Target, ribonuclease P protein component from Eubacteriales (the sequence may be one domain of it): MQKKYLIKKNSDYRKVYNKGISLSNRYTVIFVYKNNLNLKRLGFSVSKKIGKAVRRNFVRRRMKEICRLNKDWFLNGYDYIFIARKGIDEISYKALKNGMEKLAYRISKHITRET
Starting binder, an antibody Fv with heavy-chain and light-chain variable domains: VH: QVQLVQSGAEVKKPGSSVKVSCKASGGTLSGYEIGWVRQAPGQGLEWVGSVDLIYDDTNYARKFQGRVTITADKSSNIAYMELTSLRFEDTAVYYCARWPSPFQSSLSGSSKYQDEVWGQGTTVTVSS VL: QSALTQPPSASGSPGQSVTISCTGTYNGPRYYQNVSWYQQHAGKVPKLMIFEVNKRPSGVPDRFSGSKSGNTASLTVSGLQAEDEADYYCSSTDVKDFTYVFGGGTKLTVL

Co-folded model of the target and the binder:
Amino acid sequence: MQKKYLIKKNSDYRKVYNKGISLSNRYTVIFVYKNNLNLKRLGFSVSKKIGKAVRRNFVRRRMKEICRLNKDWFLNGYDYIFIARKGIDEISYKALKNGMEKLAYRISKHITRET
Amino acid sequence: QVQLVQSGAEVKKPGSSVKVSCKASGGTLSGYEIGWVRQAPGQGLEWVGSVDLIYDDTNYARKFQGRVTITADKSSNIAYMELTSLRFEDTAVYYCARWPSPFQSSLSGSSKYQDEVWGQGTTVTVSS
Amino acid sequence: QSALTQPPSASGSPGQSVTISCTGTYNGPRYYQNVSWYQQHAGKVPKLMIFEVNKRPSGVPDRFSGSKSGNTASLTVSGLQAEDEADYYCSSTDVKDFTYVFGGGTKLTVL
Repeated sequence: MQKKYLIKKNSDYRKVYNKGISLSNRYTVIFVYKNNLNLKRLGFSVSKKIGKAVRRNFVRRRMKEICRLNKDWFLNGYDYIFIARKGIDEISYKALKNGMEKLAYRISKHITRET
Repeated sequence: QVQLVQSGAEVKKPGSSVKVSCKASGGTLSGYEIGWVRQAPGQGLEWVGSVDLIYDDTNYARKFQGRVTITADKSSNIAYMELTSLRFEDTAVYYCARWPSPFQSSLSGSSKYQDEVWGQGTTVTVSS
Repeated sequence: QSALTQPPSASGSPGQSVTISCTGTYNGPRYYQNVSWYQQHAGKVPKLMIFEVNKRPSGVPDRFSGSKSGNTASLTVSGLQAEDEADYYCSSTDVKDFTYVFGGGTKLTVL
């Protein structure tokens, strides 16, 4: 995934958390907030609660790859952050992808309806 | 109309364990987060941990990690907090509370905070 | 100490306004969206007065209001009354770890 599609600054993460809306399922939380750019951007948060560094890096890479292959789930002009929940490292790629897709669809549909 | 009734006061020795219960009546624990908050004599409120009963997810304050276990039985409508390796500084009133999880979906708004209810507290005294 | 800093005390005369501050660290991602304020009278259980920075539960008088600026949230009690004498706690969340924190508390005295 090209670096222009990634949220880099901690201040941009905080903006999405503080001003955005969220949806959750068993394994992930998605946040979304406008970014006033002509880009979609993605962020990923995997806390130490998930496990040791190897497990956290595995989870982060899987979520990044899922989003890299499915950029059409996301709207230009918005920042999206996925947060890992406990147990996410124990499910299949397909289960994670399907869950992330459903959240991305529902939250994007909500923000276009409200705007 | 929803009440949380906690188990009675306990006197414990250092190094022992305590398990406090919190039973809901007039409503359910399911679909909520159950938080445990303590208050030592003359001190402020301190969050110990919580269980999210939608996803069965438990989270603890760092200082209690490894000594606390929070569970719930949805069918009996009872939540539990067990604290092990008790110390003198664990002497406190322990409250359970039921509230809508702020970590859930935010799409329906936040008006559900009217559903927040606290138990009466359970005094735990650690003395030799 | 707590990651949320409150003054240990505040005071005002009946009818005046008092503001209690709650200052968070820069590392807390949802502190300022999920700030709550609790009132606790001596010997009583805590009562939720404000949630999500500035919202009141049903039954809380509108003389209790909340706000935030930067990393500081504020509770304002206007038209101060004798029964407002209590301890006040702010609380907030960390969405990365799904955790909570309380401020150290402020004893409000009505003079």

Residues were numbered sequentially along each chain shown, not by an antibody scheme. All structures were computed models, and every outcome was judged from those models and their interface scores, not measured; whether any design really binds is unknown.

The site was a strongly basic face of the target. Its strand residues Ser22, Leu23, Ser24 and Asn25 ran into a loop at Arg26, with Val29, Phe31 and Ile83 nearby. Around them lay helix residues Arg14, Tyr17, Asn18 and Lys49, and the loop residues Arg85 and Lys86.

In the starting model, heavy-chain Tyr55 used its side chain to hydrogen-bond to the backbone of target Ser24, and heavy-chain Asp57 formed a salt bridge with target Arg85. The third heavy-chain loop, residues 104 to 107, ran along target Ser22 and Leu23. The light chain covered target Tyr17 with Pro29, Arg30 and Val95, while its Phe98 lay against target Val29 and Arg85.

## Mutant 1: light-chain Q33D

Light-chain Gln33, in the first light-chain loop, rested against target Asn18. The edit replaced its neutral amide with a shorter, negatively charged side chain.

The edit is predicted to be strongly damaging, and the running best stayed the starting design. The new model was too uncertain for contacts to be read from Asp33. A likely reason is that a charged acid was a poor substitute for an uncharged polar side chain beside Asn18.

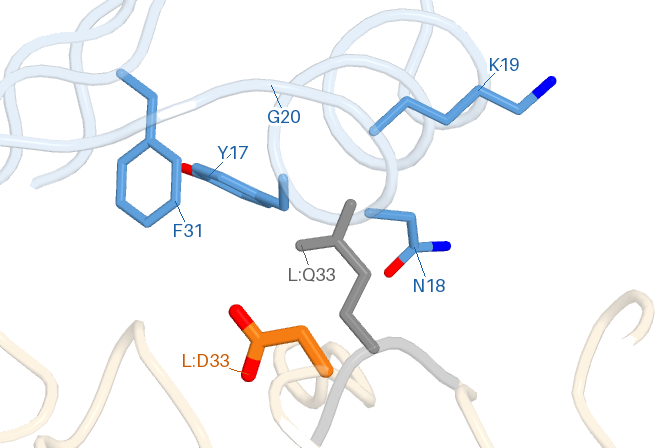
Close-up of light-chain Q33D with target Tyr17, Asn18, Lys19, Gly20 and Phe31; the old side chain is gray, the new one orange and the target's residues blue. Dashes in these pictures mark polar contacts in a single prediction; the description keeps to bonds found in a majority of the models.

## Mutant 2: heavy-chain T58S, Q104H and S105M

Three heavy-chain edits came together. Thr58 only grazed target Lys86, Gln104 made a backbone hydrogen bond to target Ser22, and Ser105 sat against target Leu23.

This mutant ranks far lower than the running best, so none of its edits was kept. No reliable contacts emerged for the new residues. The bulk of Met105 and His104 may have crowded the loop against the strand, but the three effects cannot be separated.

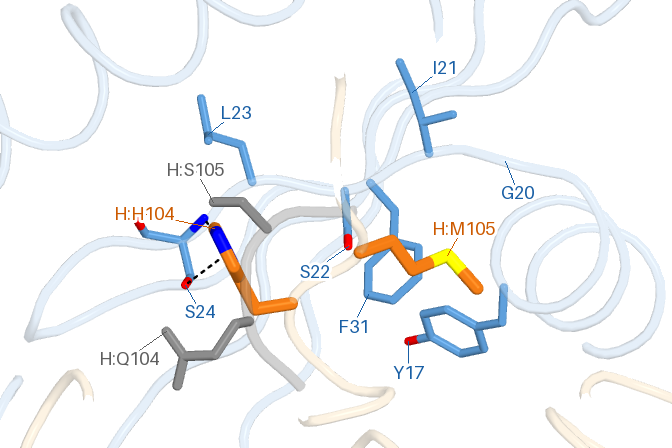
Close-up of heavy-chain S105M and Q104H with target Tyr17, Gly20, Ile21, Ser22, Leu23, Ser24 and Phe31.

## Mutant 3: heavy-chain F103L

Heavy-chain Phe103, in the third loop, made only light contact with target Ser24, Val29 and Arg85. The edit kept a hydrophobic side chain but removed the aromatic ring.

The predicted effect is strongly negative, and the running best was unchanged. The interface was not modelled dependably enough to show what Leu103 touched. The loss of a flat aromatic surface near Arg85 is a plausible cause, though the slight original contacts do not fully explain so large a drop.

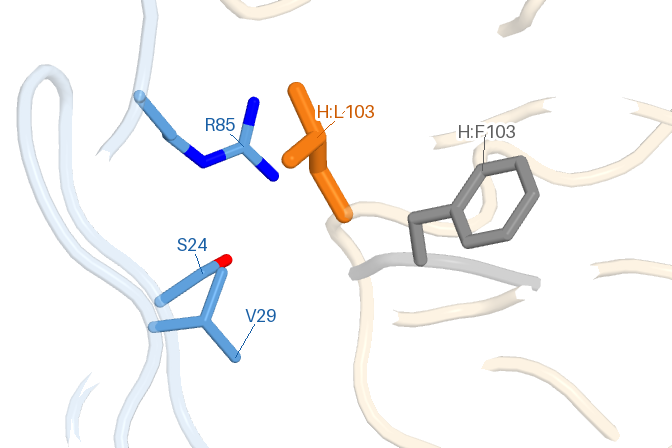
Close-up of heavy-chain F103L, laid onto the earlier design's pose, with target Ser24, Val29 and Arg85.

## Mutant 4: heavy-chain D52P and Y55F

Both edits fell in the second heavy-chain loop. Asp52 came only marginally near target Arg85. Tyr55 did more: its side chain hydrogen-bonded to the backbone of target Ser24 and lay over Ser24, Asn25 and Arg26.

Together they are predicted to be strongly damaging, and neither was carried forward. The new contacts could not be trusted. One edit removed a negative charge near Arg85 and the other a hydroxyl that had been bonding; either loss could matter, and this mutant does not say which did.

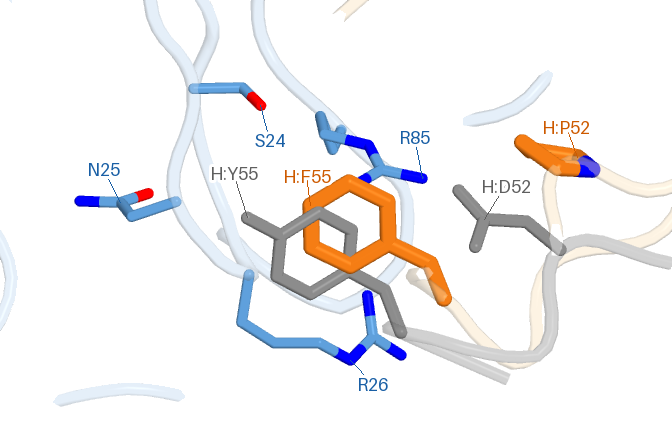
Close-up of heavy-chain Y55F and D52P with target Ser24, Asn25, Arg26 and Arg85.

## Mutant 5: light-chain Y26T

Light-chain Tyr26 belonged to the first light-chain loop but had no lasting contact with the target. Thr was much smaller and not aromatic.

The edit is predicted to be tolerated, ranking about level with the running best, which was kept as it was. Thr26 also stayed clear of the target. A backbone hydrogen bond from heavy-chain Phe103 to target Ser24 appeared, without a clear change in rank. The neutral result probably reflects the position's distance from the interface.

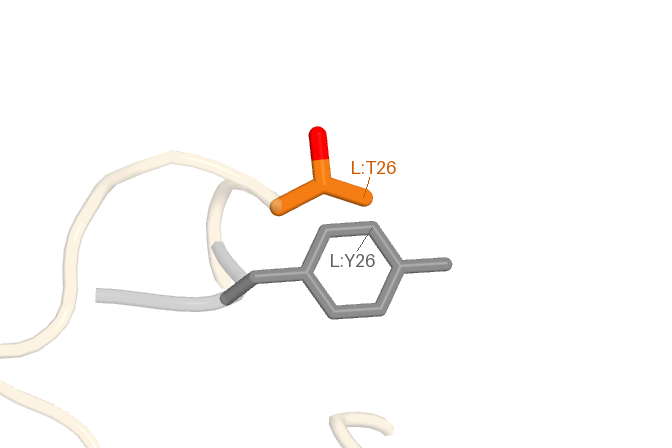
Close-up of light-chain Y26T, with no target residue close enough to be drawn.

## Mutant 6: light-chain Y31F

Light-chain Tyr31 just reached target Asn18. The edit removed its hydroxyl and left the ring.

The edit is predicted to be advantageous, and Y31F entered the running best. Phe31 still only skimmed Asn18. Elsewhere, the side chain of light-chain Gln33 now hydrogen-bonded to the backbone of target Tyr17, and light-chain Arg30 lay against target Arg14 despite their like charges. The Tyr hydroxyl had made no recorded bond, so its loss may have cost little, but the direct contacts do not explain the gain.

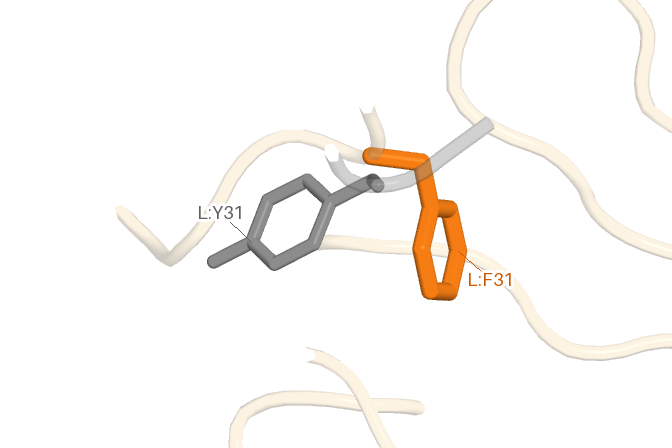
Close-up of light-chain Y31F, with no target residue close enough to be drawn.

## Mutant 7: light-chain F31M and V95M

This mutant changed the newly placed Phe31, which skimmed target Asn18, and Val95 of the third light-chain loop, which packed against target Tyr17. Both became Met, a longer and more flexible hydrophobic residue.

The pair is predicted to be strongly damaging; the running best kept Phe31 and Val95. No trustworthy contacts were available for either Met. Flexible chains may have been poor replacements for a ring and a compact branched residue near Tyr17, but the two edits were not tested apart.

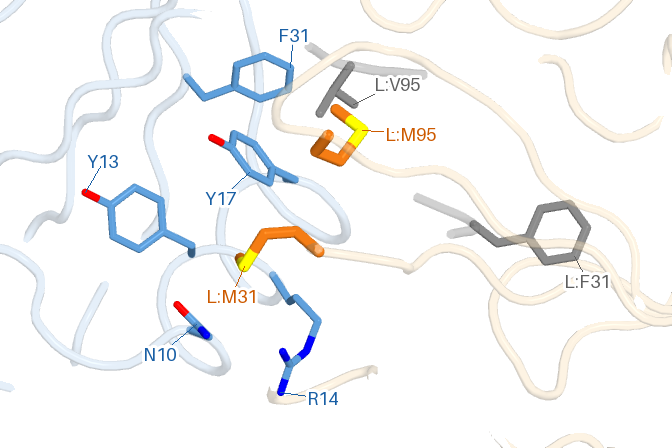
Close-up of light-chain V95M and F31M with target Asn10, Tyr13, Arg14, Tyr17 and Phe31.

## Mutant 8: heavy-chain K112R

Heavy-chain Lys112 lay late in the third loop, without a steady target contact. Arg preserved its positive charge.

The edit is predicted to be tolerated, with rank essentially unchanged, and it was not adopted. Arg112 gained no steady contact. The backbone-to-backbone hydrogen bond between heavy-chain Ser106 and target Ser22 disappeared, as did the packing of light-chain Arg30 on target Arg14. A like-for-like charge away from the target fits the neutral result.

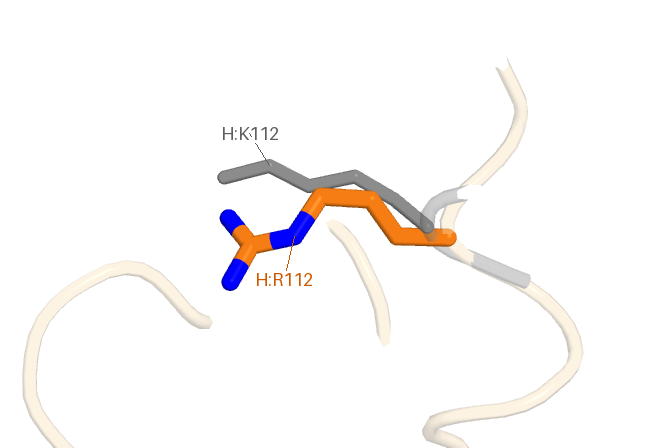
Close-up of heavy-chain K112R, with no target residue close enough to be drawn.

## Mutant 9: heavy-chain S105N and S106P, light-chain Q33D

Heavy-chain Ser105 lightly touched target Ser22 and Leu23, while Ser106 shared a backbone-to-backbone hydrogen bond with Ser22. Light-chain Gln33 now did more than at the start: its side chain hydrogen-bonded to the backbones of target Tyr17 and Gly20 and packed on Tyr17 and Asn18.

The combination ranks far lower, and the running best stood. Its contacts were too uncertain to interpret. Q33D had been strongly damaging alone in the starting design, so the same loss of a neutral amide may have contributed, but this mutant does not isolate it.

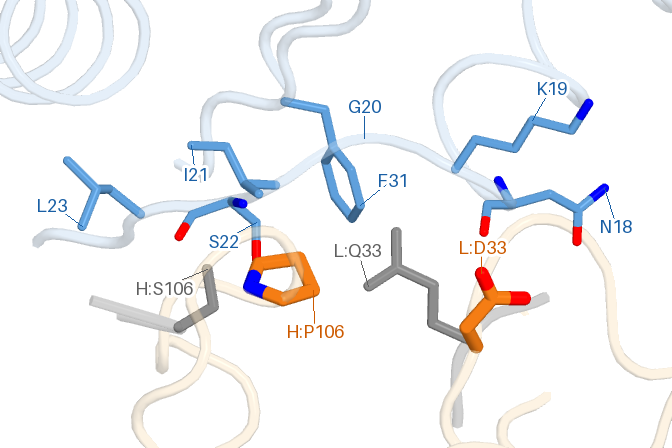
Close-up of light-chain Q33D and heavy-chain S106P, laid onto the earlier design's pose, with target Asn18, Lys19, Gly20, Ile21, Ser22, Leu23 and Phe31.

## Mutant 10: heavy-chain P102F and S105N, light-chain Q33D

Heavy-chain Pro102 had no steady target contact, and Ser105 again made slight contact with target Ser22 and Leu23. Light-chain Gln33 still bonded to the backbones of target Tyr17 and Gly20 and packed on Tyr17 and Asn18.

A large predicted loss followed, and nothing was carried forward. The new side chains could not be placed reliably. Putting an acid in place of Gln33 is again a reasonable suspect, while the shares of P102F and S105N remain unknown.

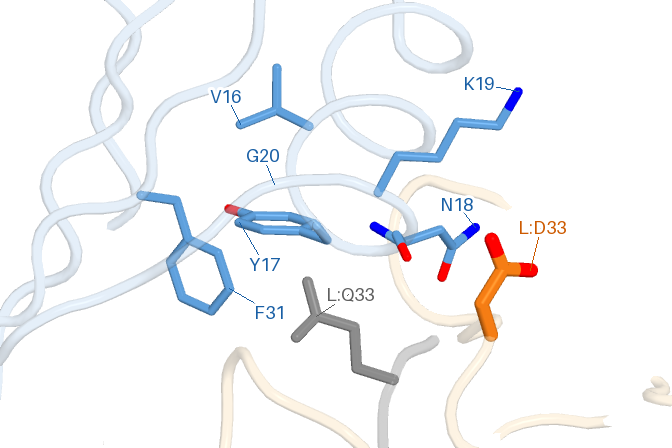
Close-up of light-chain Q33D with target Val16, Tyr17, Asn18, Lys19, Gly20 and Phe31.

## Mutant 11: heavy-chain Y55F and K112R, light-chain K96V

Heavy-chain Tyr55 bonded through its side chain to the backbone of target Ser24 and packed on Asn25, Arg26 and Arg85. Heavy-chain Lys112 had no steady contact. Light-chain Lys96, in the third loop, made slight contact with target Ser45 and Ser47.

The predicted effect is negative, plainly though not drastically, and the running best was retained. The pose shifted. Phe55 packed only on Arg26, while light-chain Val96 packed on Ile83 and Pro29 on Tyr17. Salt bridges from heavy-chain Asp52 to Arg85 and Asp57 to Lys49 were lost, as was the Ser106 backbone bond to Ser22. Removing the Tyr55 hydroxyl probably hurt, but the edits were made together.

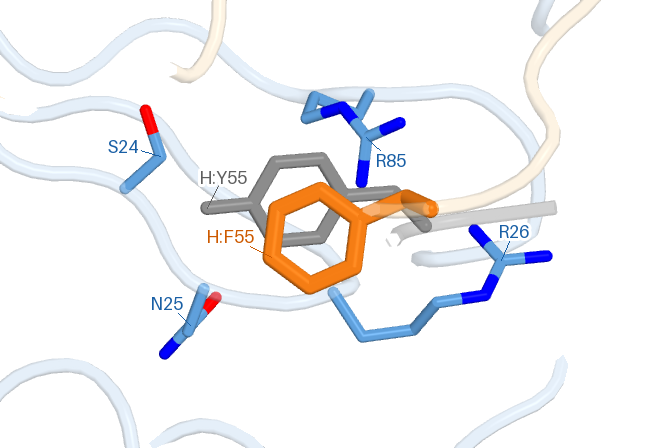
Close-up of heavy-chain Y55F with target Ser24, Asn25, Arg26 and Arg85.

## Mutant 12: heavy-chain S105N, light-chain P29I and K96V

Heavy-chain Ser105 lightly touched target Ser22 and Leu23. Light-chain Pro29 had no steady contact in the running best, and light-chain Lys96 only skimmed Ser45 and Ser47.

This trio is predicted to be advantageous, and all three edits joined the running best. Asn105 packed on Leu23 and used its side chain to hydrogen-bond to the backbone of Ser24. Ile29 packed on Arg14 and Tyr17, and Val96 on Tyr17, Ser45 and Ser47. Heavy-chain Gln104 gained a backbone bond to Ser22, while light-chain Arg30 left Arg14. Replacing a positive Lys with a hydrophobic residue on a basic surface may have helped, but the gain belongs to the set.

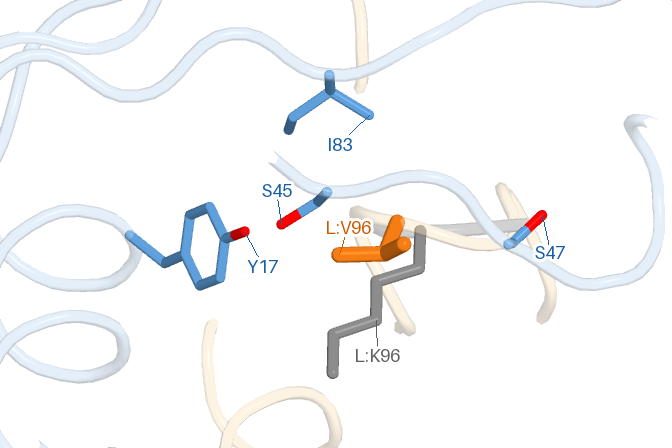
Close-up of light-chain K96V with target Tyr17, Ser45, Ser47 and Ile83.

## Mutant 13: heavy-chain Y55F

Here Y55F was tested alone. Tyr55 still hydrogen-bonded through its side chain to the backbone of target Ser24 and packed on Ser24, Asn25 and Arg26.

The edit is predicted to be strongly damaging, so Tyr55 stayed. In a shifted pose, Phe55 packed on Arg26 and made a backbone hydrogen bond to it. Heavy-chain Asp57 found Lys86, Phe103 packed on Asn25, and Asn105 bonded to Arg106. Against these gains, heavy-chain Asp52 lost its salt bridge with Arg85, Gln104 its backbone bond to Ser22, and Asn105 its packing on Leu23. The missing hydroxyl, and with it the bond to Ser24, is the likeliest cause.

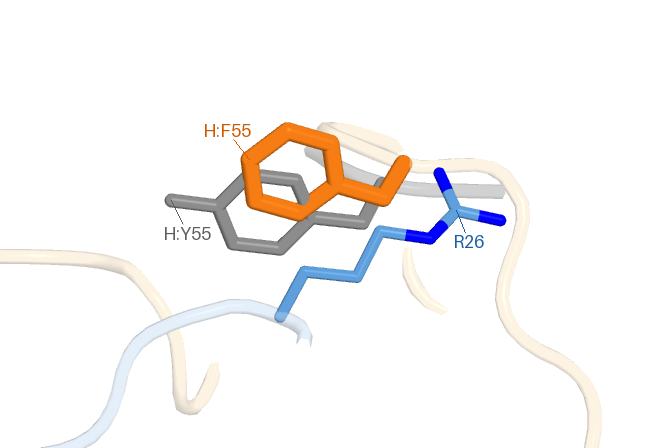
Close-up of heavy-chain Y55F, the old binder laid onto the new pose, with target Arg26.

## Mutant 14: heavy-chain Q104S, light-chain Y32F

Heavy-chain Gln104 made a backbone hydrogen bond to target Ser22. Light-chain Tyr32 came only slightly into contact with target Asn18. One edit shortened a polar side chain; the other removed a hydroxyl.

The pair ranks higher, a clear predicted gain, and both edits were carried forward. Ser104 hydrogen-bonded to Arg85, while Phe32 still just met Asn18. Heavy-chain Phe103 gained a backbone bond to Arg85. Asn105 exchanged its side-chain bond to Ser24 and its packing on Leu23 for backbone bonds to Ser24, and the Ser106 bond to Ser22 was lost. The small polar Ser may have suited Arg85, but Y32F cannot be excluded as the source of the gain.

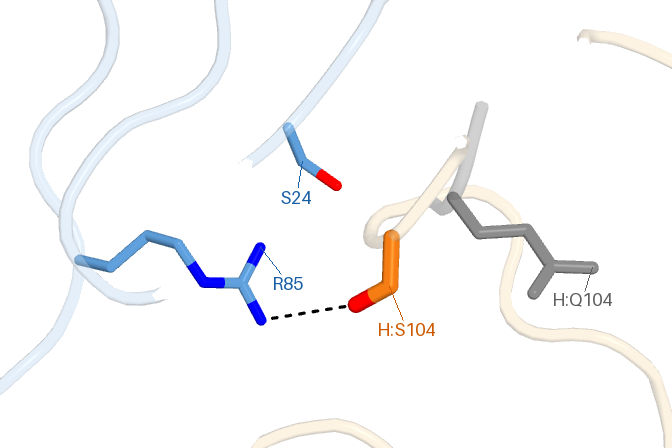
Close-up of heavy-chain Q104S with target Ser24 and Arg85.

## Mutant 15: heavy-chain Y55F

The same single edit was tried on the updated running best. Tyr55 now packed on target Ser24, Asn25, Arg26 and Arg85, and its side chain kept the hydrogen bond to the backbone of Ser24.

Once more, a large loss is predicted, and the running best was unchanged. The pose moved, leaving Phe55 with packing on and a backbone bond to Arg26. Heavy-chain Phe103 packed on Asn25, Arg26 and Arg85, but salt bridges from Asp52 to Arg85 and Asp57 to Lys49 vanished, along with the hydrogen bond from Asn59 to Lys49. Loss of the hydroxyl again fits the result.

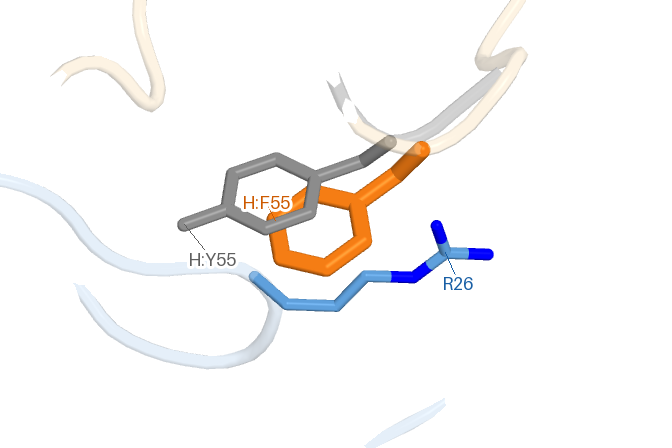
Close-up of heavy-chain Y55F, the old binder laid onto the new pose, with target Arg26.

## Mutant 16: light-chain F98W

Light-chain Phe98, in the third loop, packed on target Val29, Ile83 and Arg85. Trp kept the aromatic character but was larger.

The edit is predicted to be strongly damaging, and Phe98 was retained. In the shifted pose, Trp98 only grazed Ser24 and Arg85. Heavy-chain Asp57 formed a salt bridge with Arg26, and Phe103 packed on Asn25 and Arg26. Heavy-chain Asp52 lost its salt bridge with Arg85, while Tyr55 lost its packing on Asn25 and Arg85. The larger side chain probably did not fit the space that Phe had filled.

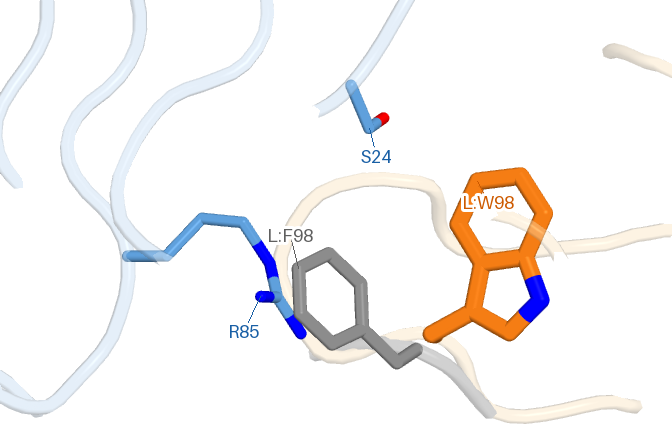
Close-up of light-chain F98W, the old binder laid onto the new pose, with target Ser24 and Arg85.

## The final design

The overall best was the running best set by mutant 14, carrying heavy-chain Q104S and S105N with light-chain P29I, Y31F, Y32F and K96V. It ranks far higher than the start by prediction, and its interface was modelled with confidence.

Final binder, heavy chain and light chain: VH: QVQLVQSGAEVKKPGSSVKVSCKASGGTLSGYEIGWVRQAPGQGLEWVGSVDLIYDDTNYARKFQGRVTITADKSSNIAYMELTSLRFEDTAVYYCARWPSPFSNSLSGSSKYQDEVWGQGTTVTVSS VL: QSALTQPPSASGSPGQSVTISCTGTYNGIRFFQNVSWYQQHAGKVPKLMIFEVNKRPSGVPDRFSGSKSGNTASLTVSGLQAEDEADYYCSSTDVVDFTYVFGGGTKLTVL

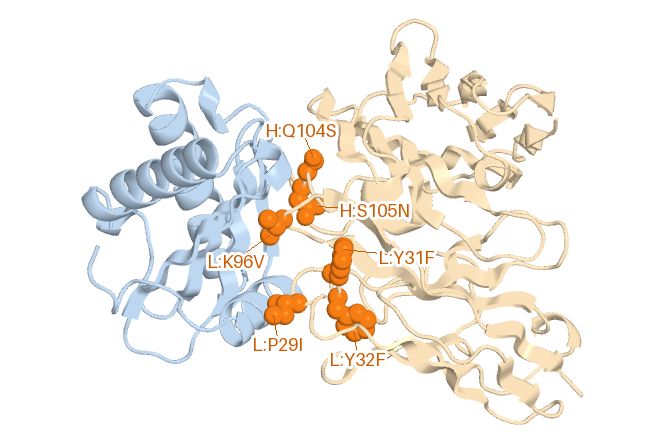
The whole final complex, with the target pale blue, the binder pale orange, and the side chains that differ from the start shown as orange spheres.

## What this target wants from a binder

The predictions favor Tyr at heavy-chain 55, where both aromatic packing and a hydroxyl able to bond to the backbone of Ser24 seem to be needed. Phe there ranked lower every time, twice as the only edit. Around it, the final model used heavy-chain Asp52 and Asp57 to meet Arg85 and Lys49, so acids suit this basic patch; Asp52 was changed only alongside Y55F, however, and its own worth is unproven.

In the third heavy-chain loop, Phe103 is favored over Leu. Small or modest polar residues, Ser104 and Asn105, suited the strand and Arg85 in the final model, though each arrived with other edits.

On the light chain, position 33 favors a neutral amide: Asp was strongly damaging alone and appeared in two other poorly ranked combinations. Position 98 favors Phe over the larger Trp. Compact hydrophobic residues at 29, 95 and 96 cover Tyr17 and its neighbors, although the evidence for each comes from combined edits. Phe at 31 is favored over Tyr, for reasons the contacts leave open.

The predictions advise against an acid at light-chain 33, the loss of the Tyr55 hydroxyl, and extra bulk at light-chain 98. Positions without steady contact, such as light-chain 26 and heavy-chain 112, offered little to gain in the edits tried.